# Charge, aromaticity and loop size at the Arg48–Arg50 face of an excisionase family protein

## The site and the starting antibody

Arg50 of the target lay between two kinds of chemistry: the acid of H:Asp33, which formed a salt bridge with it, and the aromatic ring of H:Phe35, which packed against it. The target was an excisionase family DNA-binding protein from Actinomycetes, and the binder was an antibody Fv. None of the antibodies described here was made or assayed; structures and binding outcomes alike were computed. Prefixes H: and L: marked the binder's heavy and light chains, and residues without a prefix belonged to the target. Numbering ran sequentially along each chain.

Target sequence: MSPCDHGDSDPTVALLSVEEAARRLGIGRTVCYRLISAGELESVTVGRLRRVPADAIPEYVSRLRASSRPLVQSAA

Starting Fv, the first reference: VH: QVQLQQSGPGLVKPSQTLSLTCAISGDSSLSDDQFWNWIRQSPSRGLEWLGRILSTDPSVNDYALSVKSRITINPDTSKNQFSLQLNSVTPEDTAVYYCARIGNGVGQRLAIWGQGTLVTVSS VL: DIQMTQSPSSLSASVGDRVTITCRASQTREKQLAWYQQKPGKAPKLLIYAASSLQSGVPSRFSGSGSGTDFTLTISSLQPEDFATYYCQQLGPEITFGQGTKVEIK

Co-folded model of the target and the binder:
């Protein structure tokens, strides 16, 4: 039991490391960087560091789900 | 401020290797979490992206399909530089070559380009 | 193999004119669409990022709009220093550029 175990996992954290974004997406770090470099996953820079806005995760997942739906059943 | 300074020969013979270097100076480092690119421009093909690297993870590197078999982009973190090597060049590789830092999304605002190097491939 | 098509390839305009340049991209997201200006002998200069956001230091007469596959760069009142070639650029697995639009003085 670790009463201080929070940080990147804390839901109030606005900016994630690329590693934590990868963990939340269930993908490897390299795959996460490829999504960033290809423009599929939003990222920002703070100084020399790259961060992923926490709400970029559900936004990306939402786009994946939409692109996987049959066109006939799409809700507008 | 950040500056990208290019160097390398402007004349290369056919079948040889084109080699250019891009030096990063100012408040930025090759090891920053940024993507570093080479782009070229010719009258016949316009602006053409060649490839990008992330200096800390070569497995993320990516190259344009049109040159993938002939291109290498290498980081040199000790000199804060990255290089372009393009093998087996022909006159069709004649172009102005640029190095650039290019981001994605809002990170595009951090774009910066080198001054450009005209490379002529001729006998 | 994503293609970018700019229209027109060139245009002539007078100082003060409203100039509109369009870019059609087969598959892009508006956050990954940028506009560049290039003058002879110089590297491209970023004007607009994320389709509609104005880069710092760029005059407000420049604006970008669009989404999906169709994007527009507008110069509301053309100035003498705006004679240049303009490129759209998208970020994807590869970075691709439009073929350019040359804006010339009439």
């Amino acid at each position: 039991m670790s009463p201080c175990d929070h940080g990147d996992s804390d839901p109030t954290v606005a900016l994630l490391s690329v590693e934590e974004a990868a963990r939340r997406l269930g993908i490897g770090r390299t795959v996460c960087y490829r999504l960033i470099s290809a423009g599929e996953l939003e990222s920002v820079t703070v100084g020399r560091l790259r961060r992923v806005p926490a709400d970029a995760i559900p936004e990306y997942v939402s786009r994946l789900r939409a692109s996987s739906r049959p066109l006939v059943q799409s809700a507008a | 401020q950040v500056q990208l300074q290019q160097s390398g020969p402007g004349l290369v013979k056919p079948s040889q290797t084109l080699s250019l270097t891009c030096a990063i100076s100012g408040d930025s480092s090759l090891s920053d979490d940024q993507f570093w690119n080479w782009i070229r421009q010719s009258p016949s093909r316009g602006l053409e992206w060649l490839g990008r690297i992330l200096s800390t993870d070569p497995s993320v590197n990516d190259y344009a399909l049109s040159v993938k078999s002939r291109i290498t982009i290498n980081p040199d973190t000790s000199k804060n530089q990255f290089s372009l090597q393009l093998n087996s060049v022909t006159p069709e590789d004649t172009a102005v070559y640029y190095c650039a830092r290019i981001g994605n999304g809002v990170g595009q605002r951090l774009a910066i380009w080198g001054q450009g190097t005209l490379v002529t491939v001729s006998s | 193999d994503i293609q970018m098509t700019q229209s027109p390839s060139s245009l002539s305009a007078s100082v003060g004119d409203r100039v509109t340049i369009t870019c059609r991209a087969s598959q892009t997201r508006e956050k990954q669409l940028a506009w560049y200006q290039q003058k002879p002998g110089k590297a491209p200069k970023l004007l607009i990022y994320a389709a509609s956001s104005l880069q710092s230091g760029v005059p407000s007469r420049f604006s970008g709009s669009g989404s999906g596959t169709d994007f527009t760069l507008t110069i509301s009142s053309l100035q003498p220093e705006d004679f240049a070639t303009y490129y759209c650029q998208q970020l994807g697995p590869e970075i691709t550029f439009g073929q350019g639009t040359k804006v010339e003085i009439k």

Around Arg50, H:Asp32 paired with Arg48, while H:Leu54 and H:Val60 covered Tyr33. H:Asp57 formed a salt bridge with Arg29. The light chain reached the neighbouring loop, where L:Leu91 packed on Ala38 and Gly39.

## The first heavy-chain loop and the arginine strand

The first design combined H:p.Phe35Leu, H:p.Val60Ala and L:p.Gly92Tyr. It was predicted to be a much looser binder than the reference, which was kept. H:Phe35 had packed on Ile36, Ser37 and Arg50, and H:Val60 on Thr30 and Tyr33, whereas L:Gly92 had only grazed the target. The model gave no dependable placement for the new complex. Less side-chain bulk at the two heavy-chain positions may have contributed, but the three mutations could not be separated.

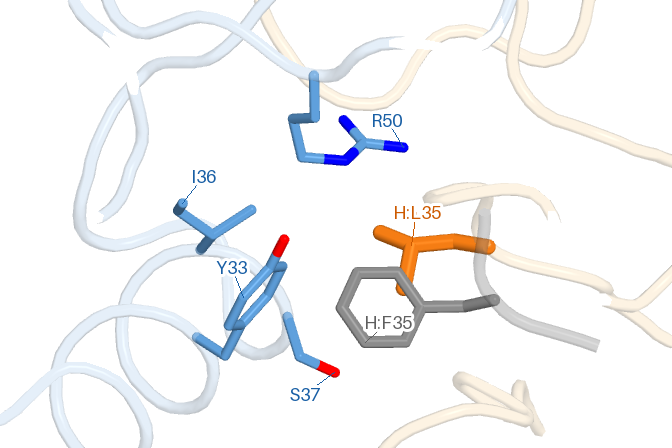
H:p.Phe35Leu was drawn near Tyr33, Ile36, Ser37 and Arg50, with the old side chain in gray, the new one in orange and the target's residues in blue. The close-ups each come from a single predicted structure, whose polar contacts are dashed; some don't hold up in repeat predictions, and the text doesn't count them.

The next design carried H:p.Asp32Gln, H:p.Gln34His and H:p.Val60Tyr. Its affinity for the target was estimated to be far lower than that of the reference, which remained in place. H:Asp32 had formed a salt bridge with Arg48, H:Gln34 had made only slight contact with Thr45 and Arg50, and H:Val60 had packed on Thr30 and Tyr33. No trustworthy pose replaced these contacts. Glutamine is uncharged and could not have restored the salt bridge, a plausible but unisolated part of the loss.

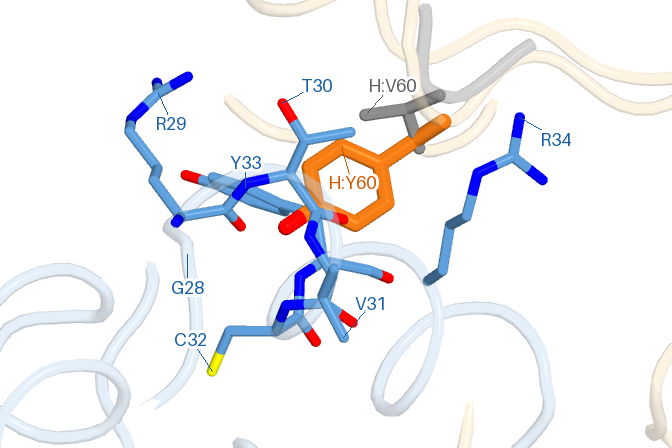
H:p.Val60Tyr, laid onto the earlier design's pose, was drawn near Thr30, Tyr33 and Arg34.

A single mutation followed, H:p.Ser29Ile, also in the first heavy-chain loop. The computed verdict was strongly destabilizing for binding, and the reference did not change. H:Ser29 had held no lasting contact with the target, and the new complex could not be placed reliably. The contacts therefore did not explain the result.

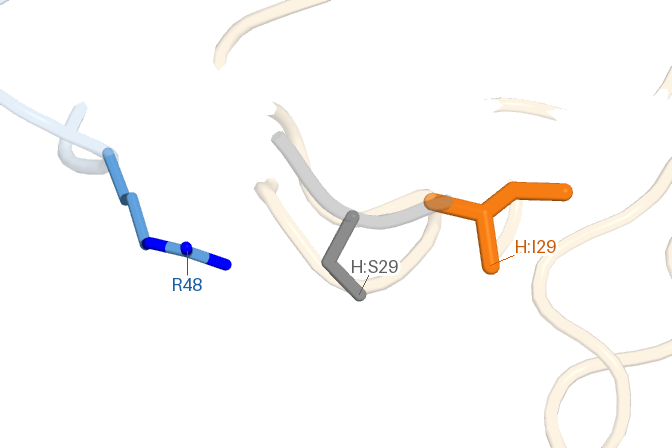
H:p.Ser29Ile, laid onto the earlier design's pose, was drawn near Arg48.

H:p.Asp33Arg was also tested alone. The variant was annotated, by prediction, as strongly affinity-lowering, and it was not carried forward. H:Asp33 had hydrogen-bonded to target Tyr33 and formed a salt bridge with Arg50, while its backbone had hydrogen-bonded to Arg48 and Arg50. The arginine variant had no dependable pose. Placing a positive charge beside two target arginines probably caused repulsion where there had been attraction.

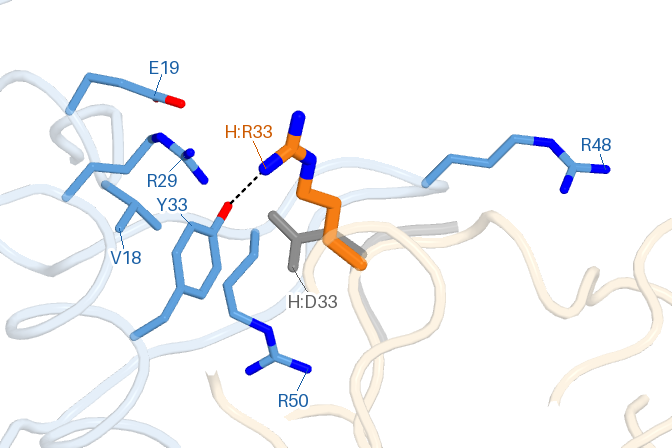
H:p.Asp33Arg was drawn near Tyr33, Arg48 and Arg50.

## Both chains around Thr45 and the Ala38–Glu40 loop

H:p.Gln34Tyr was then combined with L:p.Gln32Lys and L:p.Pro93Trp. The binder was predicted to be tighter than the reference, and all three mutations were carried into a new reference. H:Tyr34 packed on Thr45, and its side chain hydrogen-bonded to Thr45 and to the backbone of Gly47. L:Lys32 exchanged a hydrogen bond to the Gly39 backbone for a salt bridge with Glu40, and L:Trp93 packed on Arg34, Leu35 and Ala38. L:Glu30 also gained a salt bridge with Arg63. Larger aromatic surfaces and a matched charge offered a reasonable explanation, though not a way to divide the credit.

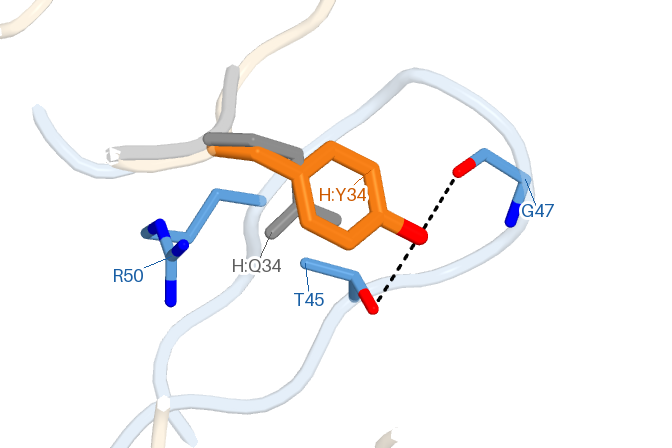
H:p.Gln34Tyr was drawn near Thr45, Gly47 and Arg50.

From this reference, one design changed H:p.Phe35Asn, H:p.Asn61Trp and H:p.Val106Phe together. Its affinity was estimated to be far lower than that of the reference, which stood. H:Phe35 had packed on Ile36, Ser37 and Arg50, H:Val106 had packed on Val44, and the backbone of H:Asn61 had hydrogen-bonded to Arg34. The new arrangement could not be modelled with confidence. Small, polar asparagine was a poor substitute for the phenylalanine ring, which may have been one factor among the three.

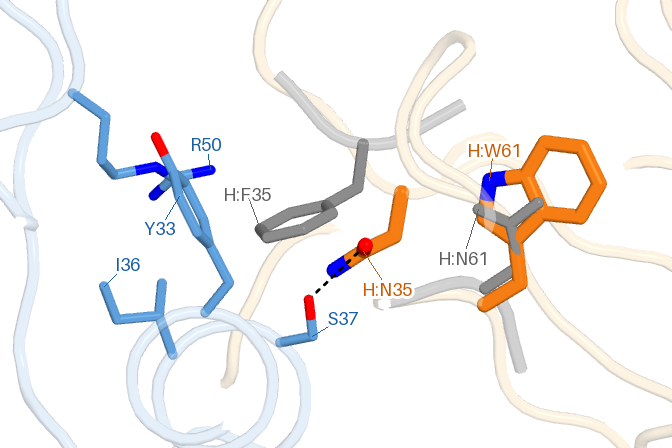
H:p.Phe35Asn and H:p.Asn61Trp were drawn near Tyr33, Ile36, Ser37 and Arg50.

The following design joined H:p.Tyr34Asp, H:p.Val106Ala and L:p.Trp93Leu. The modelled verdict was strongly destabilizing for binding, so none of them was retained. H:Asp34 formed a salt bridge with Arg50, but the contacts of H:Tyr34 with Thr45 and Gly47 disappeared, as did the salt bridge from H:Asp33 to Arg50. H:Ala106 no longer held Val44, and L:Leu93 only skimmed Ala38. The lost aromatic surface at two positions probably outweighed the new charge pair.

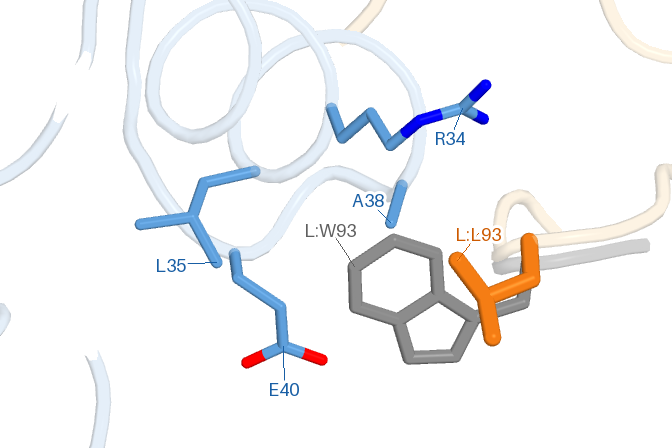
L:p.Trp93Leu was drawn near Arg34, Leu35, Ala38 and Glu40.

H:p.Asp32Met, H:p.Val60Leu and H:p.Arg109Ser were introduced together. This variant was annotated as predicted to be strongly affinity-lowering, and the reference was unchanged. H:Met32 still packed on Arg48 but had no charge with which to pair. H:Leu60 kept contact with Tyr33 and gained Arg34, but lost Thr30. Neither residue at position 109 held the target. The missing negative charge was a likely contributor, although contacts from H:Asp33, H:Tyr34 and H:Phe35 were also lost.

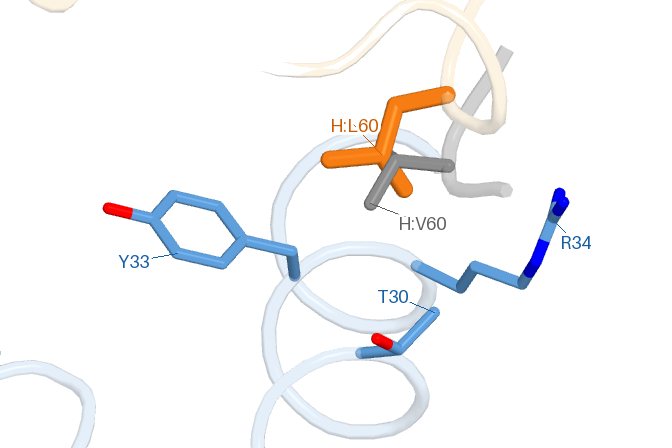
H:p.Val60Leu was drawn near Thr30, Tyr33 and Arg34.

## The second and third heavy-chain loops

The next combination was H:p.Ser59Asp, H:p.Gln108Leu and L:p.Glu30Lys. It was predicted to be a tighter binder than the reference, and all three mutations were adopted. H:Ser59 had hydrogen-bonded to Thr30; H:Asp59 instead made a backbone hydrogen bond to Arg34. H:Leu108 packed on Ser37, which H:Gln108 had not touched steadily. L:Lys30, however, replaced a salt bridge with Arg63 by a like charge. The negative charge of H:Asp59 near Arg34 may have helped, but the mutations were not tested separately.

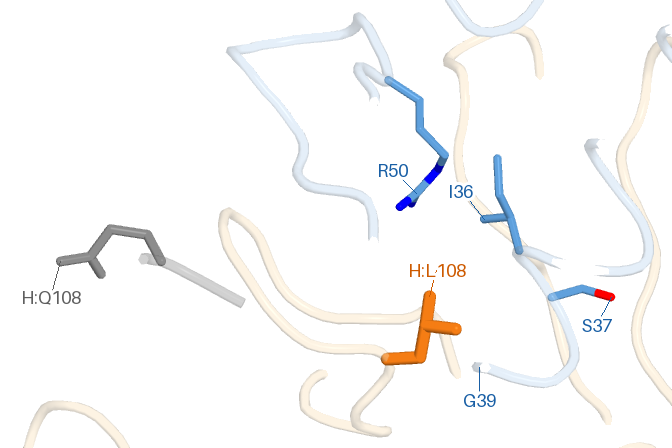
H:p.Gln108Leu was drawn near Ile36, Ser37, Gly39 and Arg50, with the old binder laid onto the new pose.

H:p.Arg52Ile, in the second heavy-chain loop, was examined alone. The variant's affinity was estimated to be lower than that of the reference, which was retained. H:Arg52 had packed on Ser37 and hydrogen-bonded to it; H:Ile52 merely brushed the same residue. The salt bridge between H:Asp62 and Arg34 was also lost. An isoleucine side chain cannot hydrogen-bond, which probably accounted for part of the decline.

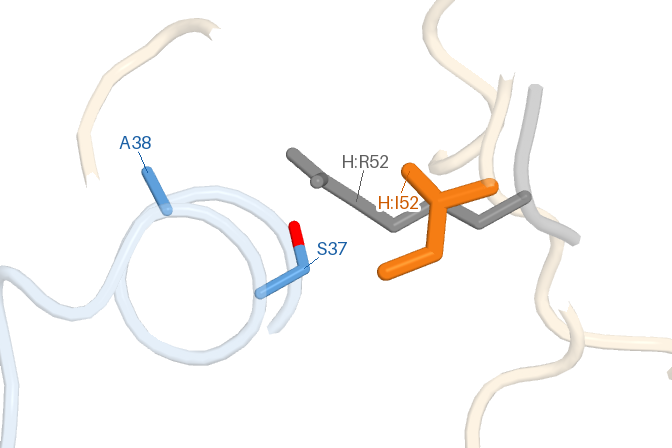
H:p.Arg52Ile was drawn near Ser37 and Ala38.

Another design united H:p.Phe35Pro, H:p.Thr56Gly and H:p.Gly103Tyr. The computed verdict was strongly destabilizing for binding, and the reference stayed as it was. H:Phe35 had packed on Tyr33, Ile36 and Ser37, but H:Pro35 kept only Ser37. H:Tyr103 found no stable contact, and H:Tyr34 lost its contacts with Thr45 and Gly47. A new salt bridge between L:Lys30 and Glu59 did not offset this. Proline's smaller, non-aromatic side chain probably covered the site less well.

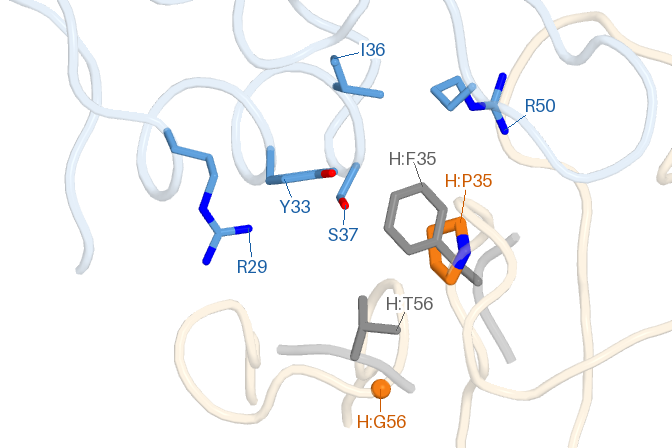
H:p.Phe35Pro and H:p.Thr56Gly were drawn near Arg29, Tyr33, Ile36, Ser37 and Arg50.

H:p.Asp33Tyr, H:p.Tyr34Thr and H:p.Asp57Leu were then combined. The variant was annotated, again by prediction, as strongly affinity-lowering, and no mutation was kept. H:Tyr33 retained its backbone hydrogen bonds to Arg48 and Arg50 but lost the side-chain hydrogen bond to target Tyr33. H:Thr34 barely reached Arg50, and H:Leu57 exchanged a hydrogen bond to Thr30 for packing on Arg29 and Tyr33. Removing two acids from an arginine-rich surface was a probable, though unisolated, cause.

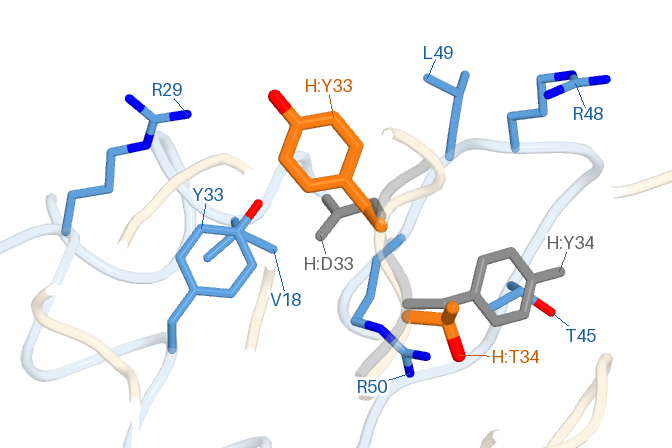
H:p.Asp33Tyr and H:p.Tyr34Thr were drawn near Tyr33, Thr45, Arg48, Leu49 and Arg50.

H:p.Val106Gly was a lone change in the third heavy-chain loop. The binder was predicted to be tighter than the reference, and glycine was carried forward. The mutation gave up packing on Val44, leaving only slight contact with Ser43 and Val44. Elsewhere, H:Asp57 packed on Thr30 and H:Val60 on Arg34. The local contacts did not explain the gain; relief of crowding by the smaller residue was only a possibility.

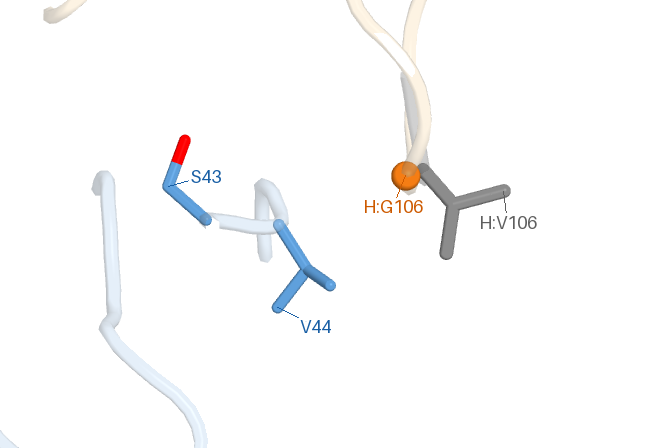
H:p.Val106Gly was drawn near Ser43 and Val44.

## The light-chain tryptophan and the Thr45 edge

H:p.Asn61Lys, L:p.Trp93Val and L:p.Glu94Met formed the next design. Its affinity was estimated to be lower than that of the reference, which was left unaltered. In that reference L:Trp93 had packed on Arg34, Leu35, Ala38, Glu40, Val72 and Gln73; L:Val93 only touched Ala38 lightly. H:Lys61 preserved the backbone hydrogen bond to Arg34, and position 94 had no steady contact before or after. The much smaller valine surface was the likeliest weakness, though not an isolated one.

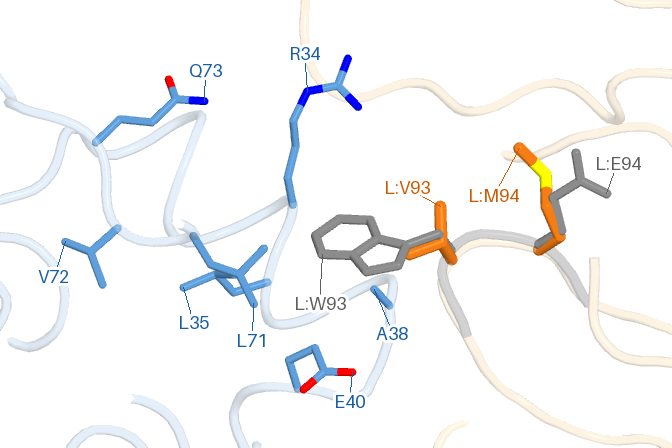
L:p.Trp93Val and L:p.Glu94Met were drawn near Arg34, Leu35, Ala38, Glu40, Val72 and Gln73.

H:p.Asp32Glu, H:p.Gly105Leu and H:p.Leu108Tyr were assembled next. The modelled verdict was strongly destabilizing for binding, and the reference persisted. H:Asp32 had paired with Arg48, the backbone of H:Gly105 had hydrogen-bonded to Thr45, and H:Leu108 had packed on Ser37. No reliable pose showed what followed. Because glutamate kept the negative charge, charge loss was not the explanation; the added bulk of leucine in place of glycine may have been unfavourable.

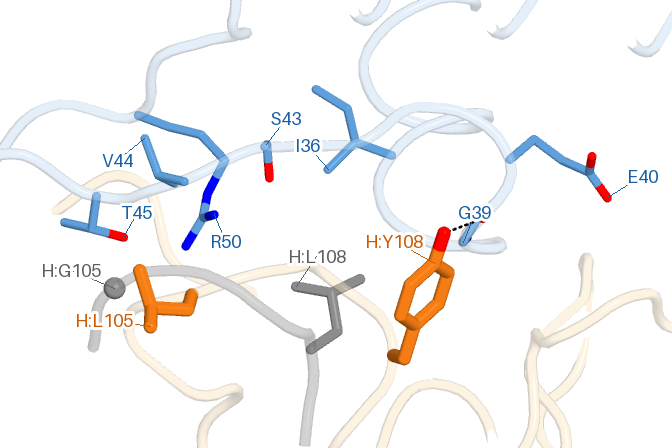
H:p.Gly105Leu and H:p.Leu108Tyr were drawn near Ile36, Ser37, Ser43, Val44 and Thr45.

A further design contained H:p.Asp59Gly, H:p.Gly106Pro and L:p.Trp93Leu. The variant was annotated as affinity-lowering by prediction, and the reference was preserved. H:Gly59 lost the backbone hydrogen bond to Arg34, H:Pro106 made the same faint contacts as glycine, and L:Leu93 kept only a light touch on Ala38. H:Tyr34 also lost its hydrogen bond to Thr45. The reduced surface at L:93 probably mattered, but the combination left its share unknown.

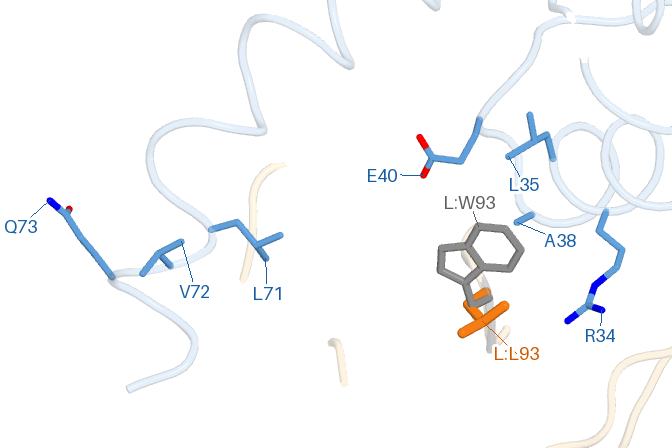
L:p.Trp93Leu was drawn near Arg34, Leu35, Ala38, Glu40, Val72 and Gln73.

H:p.Asp33Glu, H:p.Tyr34Leu and H:p.Gly105Ala were made together. The binder was predicted to be much looser than the reference, and the mutations were set aside. H:Glu33 retained the hydrogen bond to target Tyr33 and added one to the Arg50 backbone, but no longer packed on Tyr33 or Leu49. H:Leu34 only grazed Thr45 and Arg50, and H:Ala105 lost Thr45 altogether. Leucine could not reproduce the side-chain hydrogen bonds of tyrosine, a probable part of the deficit.

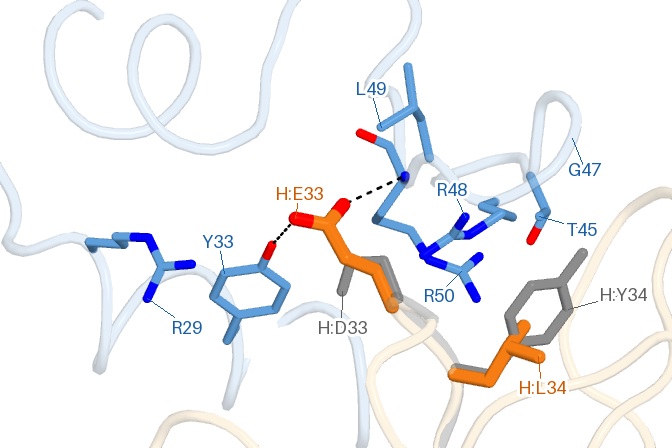
H:p.Asp33Glu and H:p.Tyr34Leu were drawn near Tyr33, Thr45, Gly47, Arg48, Leu49 and Arg50.

The best design overall was therefore the reference established by H:p.Val106Gly, which also carried H:p.Gln34Tyr, H:p.Ser59Asp, H:p.Gln108Leu, L:p.Glu30Lys, L:p.Gln32Lys and L:p.Pro93Trp. It was predicted to bind far more tightly than the starting Fv.

Best Fv: VH: QVQLQQSGPGLVKPSQTLSLTCAISGDSSLSDDYFWNWIRQSPSRGLEWLGRILSTDPDVNDYALSVKSRITINPDTSKNQFSLQLNSVTPEDTAVYYCARIGNGGGLRLAIWGQGTLVTVSS VL: DIQMTQSPSSLSASVGDRVTITCRASQTRKKKLAWYQQKPGKAPKLLIYAASSLQSGVPSRFSGSGSGTDFTLTISSLQPEDFATYYCQQLGWEITFGQGTKVEIK

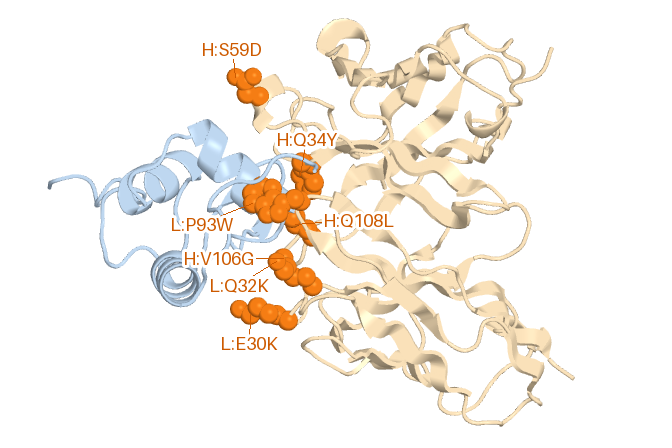
The whole complex was drawn with the target in pale blue, the binder in pale orange and the side chains that differed from the start as orange spheres.

## What this target wanted from a binder

The predictions favored acids facing the arginines. Aspartate at H:33 had the clearest support, since arginine there was strongly unfavourable on its own; tyrosine and glutamate also fared badly, but in combinations. Aspartate at H:32 suited Arg48, although its replacements were never isolated. Aspartate at H:59 was favored only as part of a group.

Aromatic side chains were favored at H:34 for Thr45 and Gly47, at H:35 for Tyr33, Ile36 and Ser37, and at L:93 for the surface from Arg34 to Gln73. Every smaller replacement tried at these positions after the aromatic residue was in place belonged to a losing combination, so the evidence was consistent but shared. Valine at H:60 was likewise never improved upon by alanine, leucine or tyrosine.

Arginine at H:52 was worth keeping for its hydrogen bond to Ser37, as the single isoleucine mutation indicated. Glycine at H:106 was preferred to valine in a direct comparison, and glycine at H:105 appeared prudent beside Thr45. Leucine at H:108 and lysine at L:32, near Glu40, came with favorable groups. L:Lys30 did too, but its like charge near Arg63 made it a doubtful feature to copy. The predictions advised against positive charge at H:33, loss of aromatic surface at the three positions above, and isoleucine at H:29, whose large predicted penalty remained unexplained.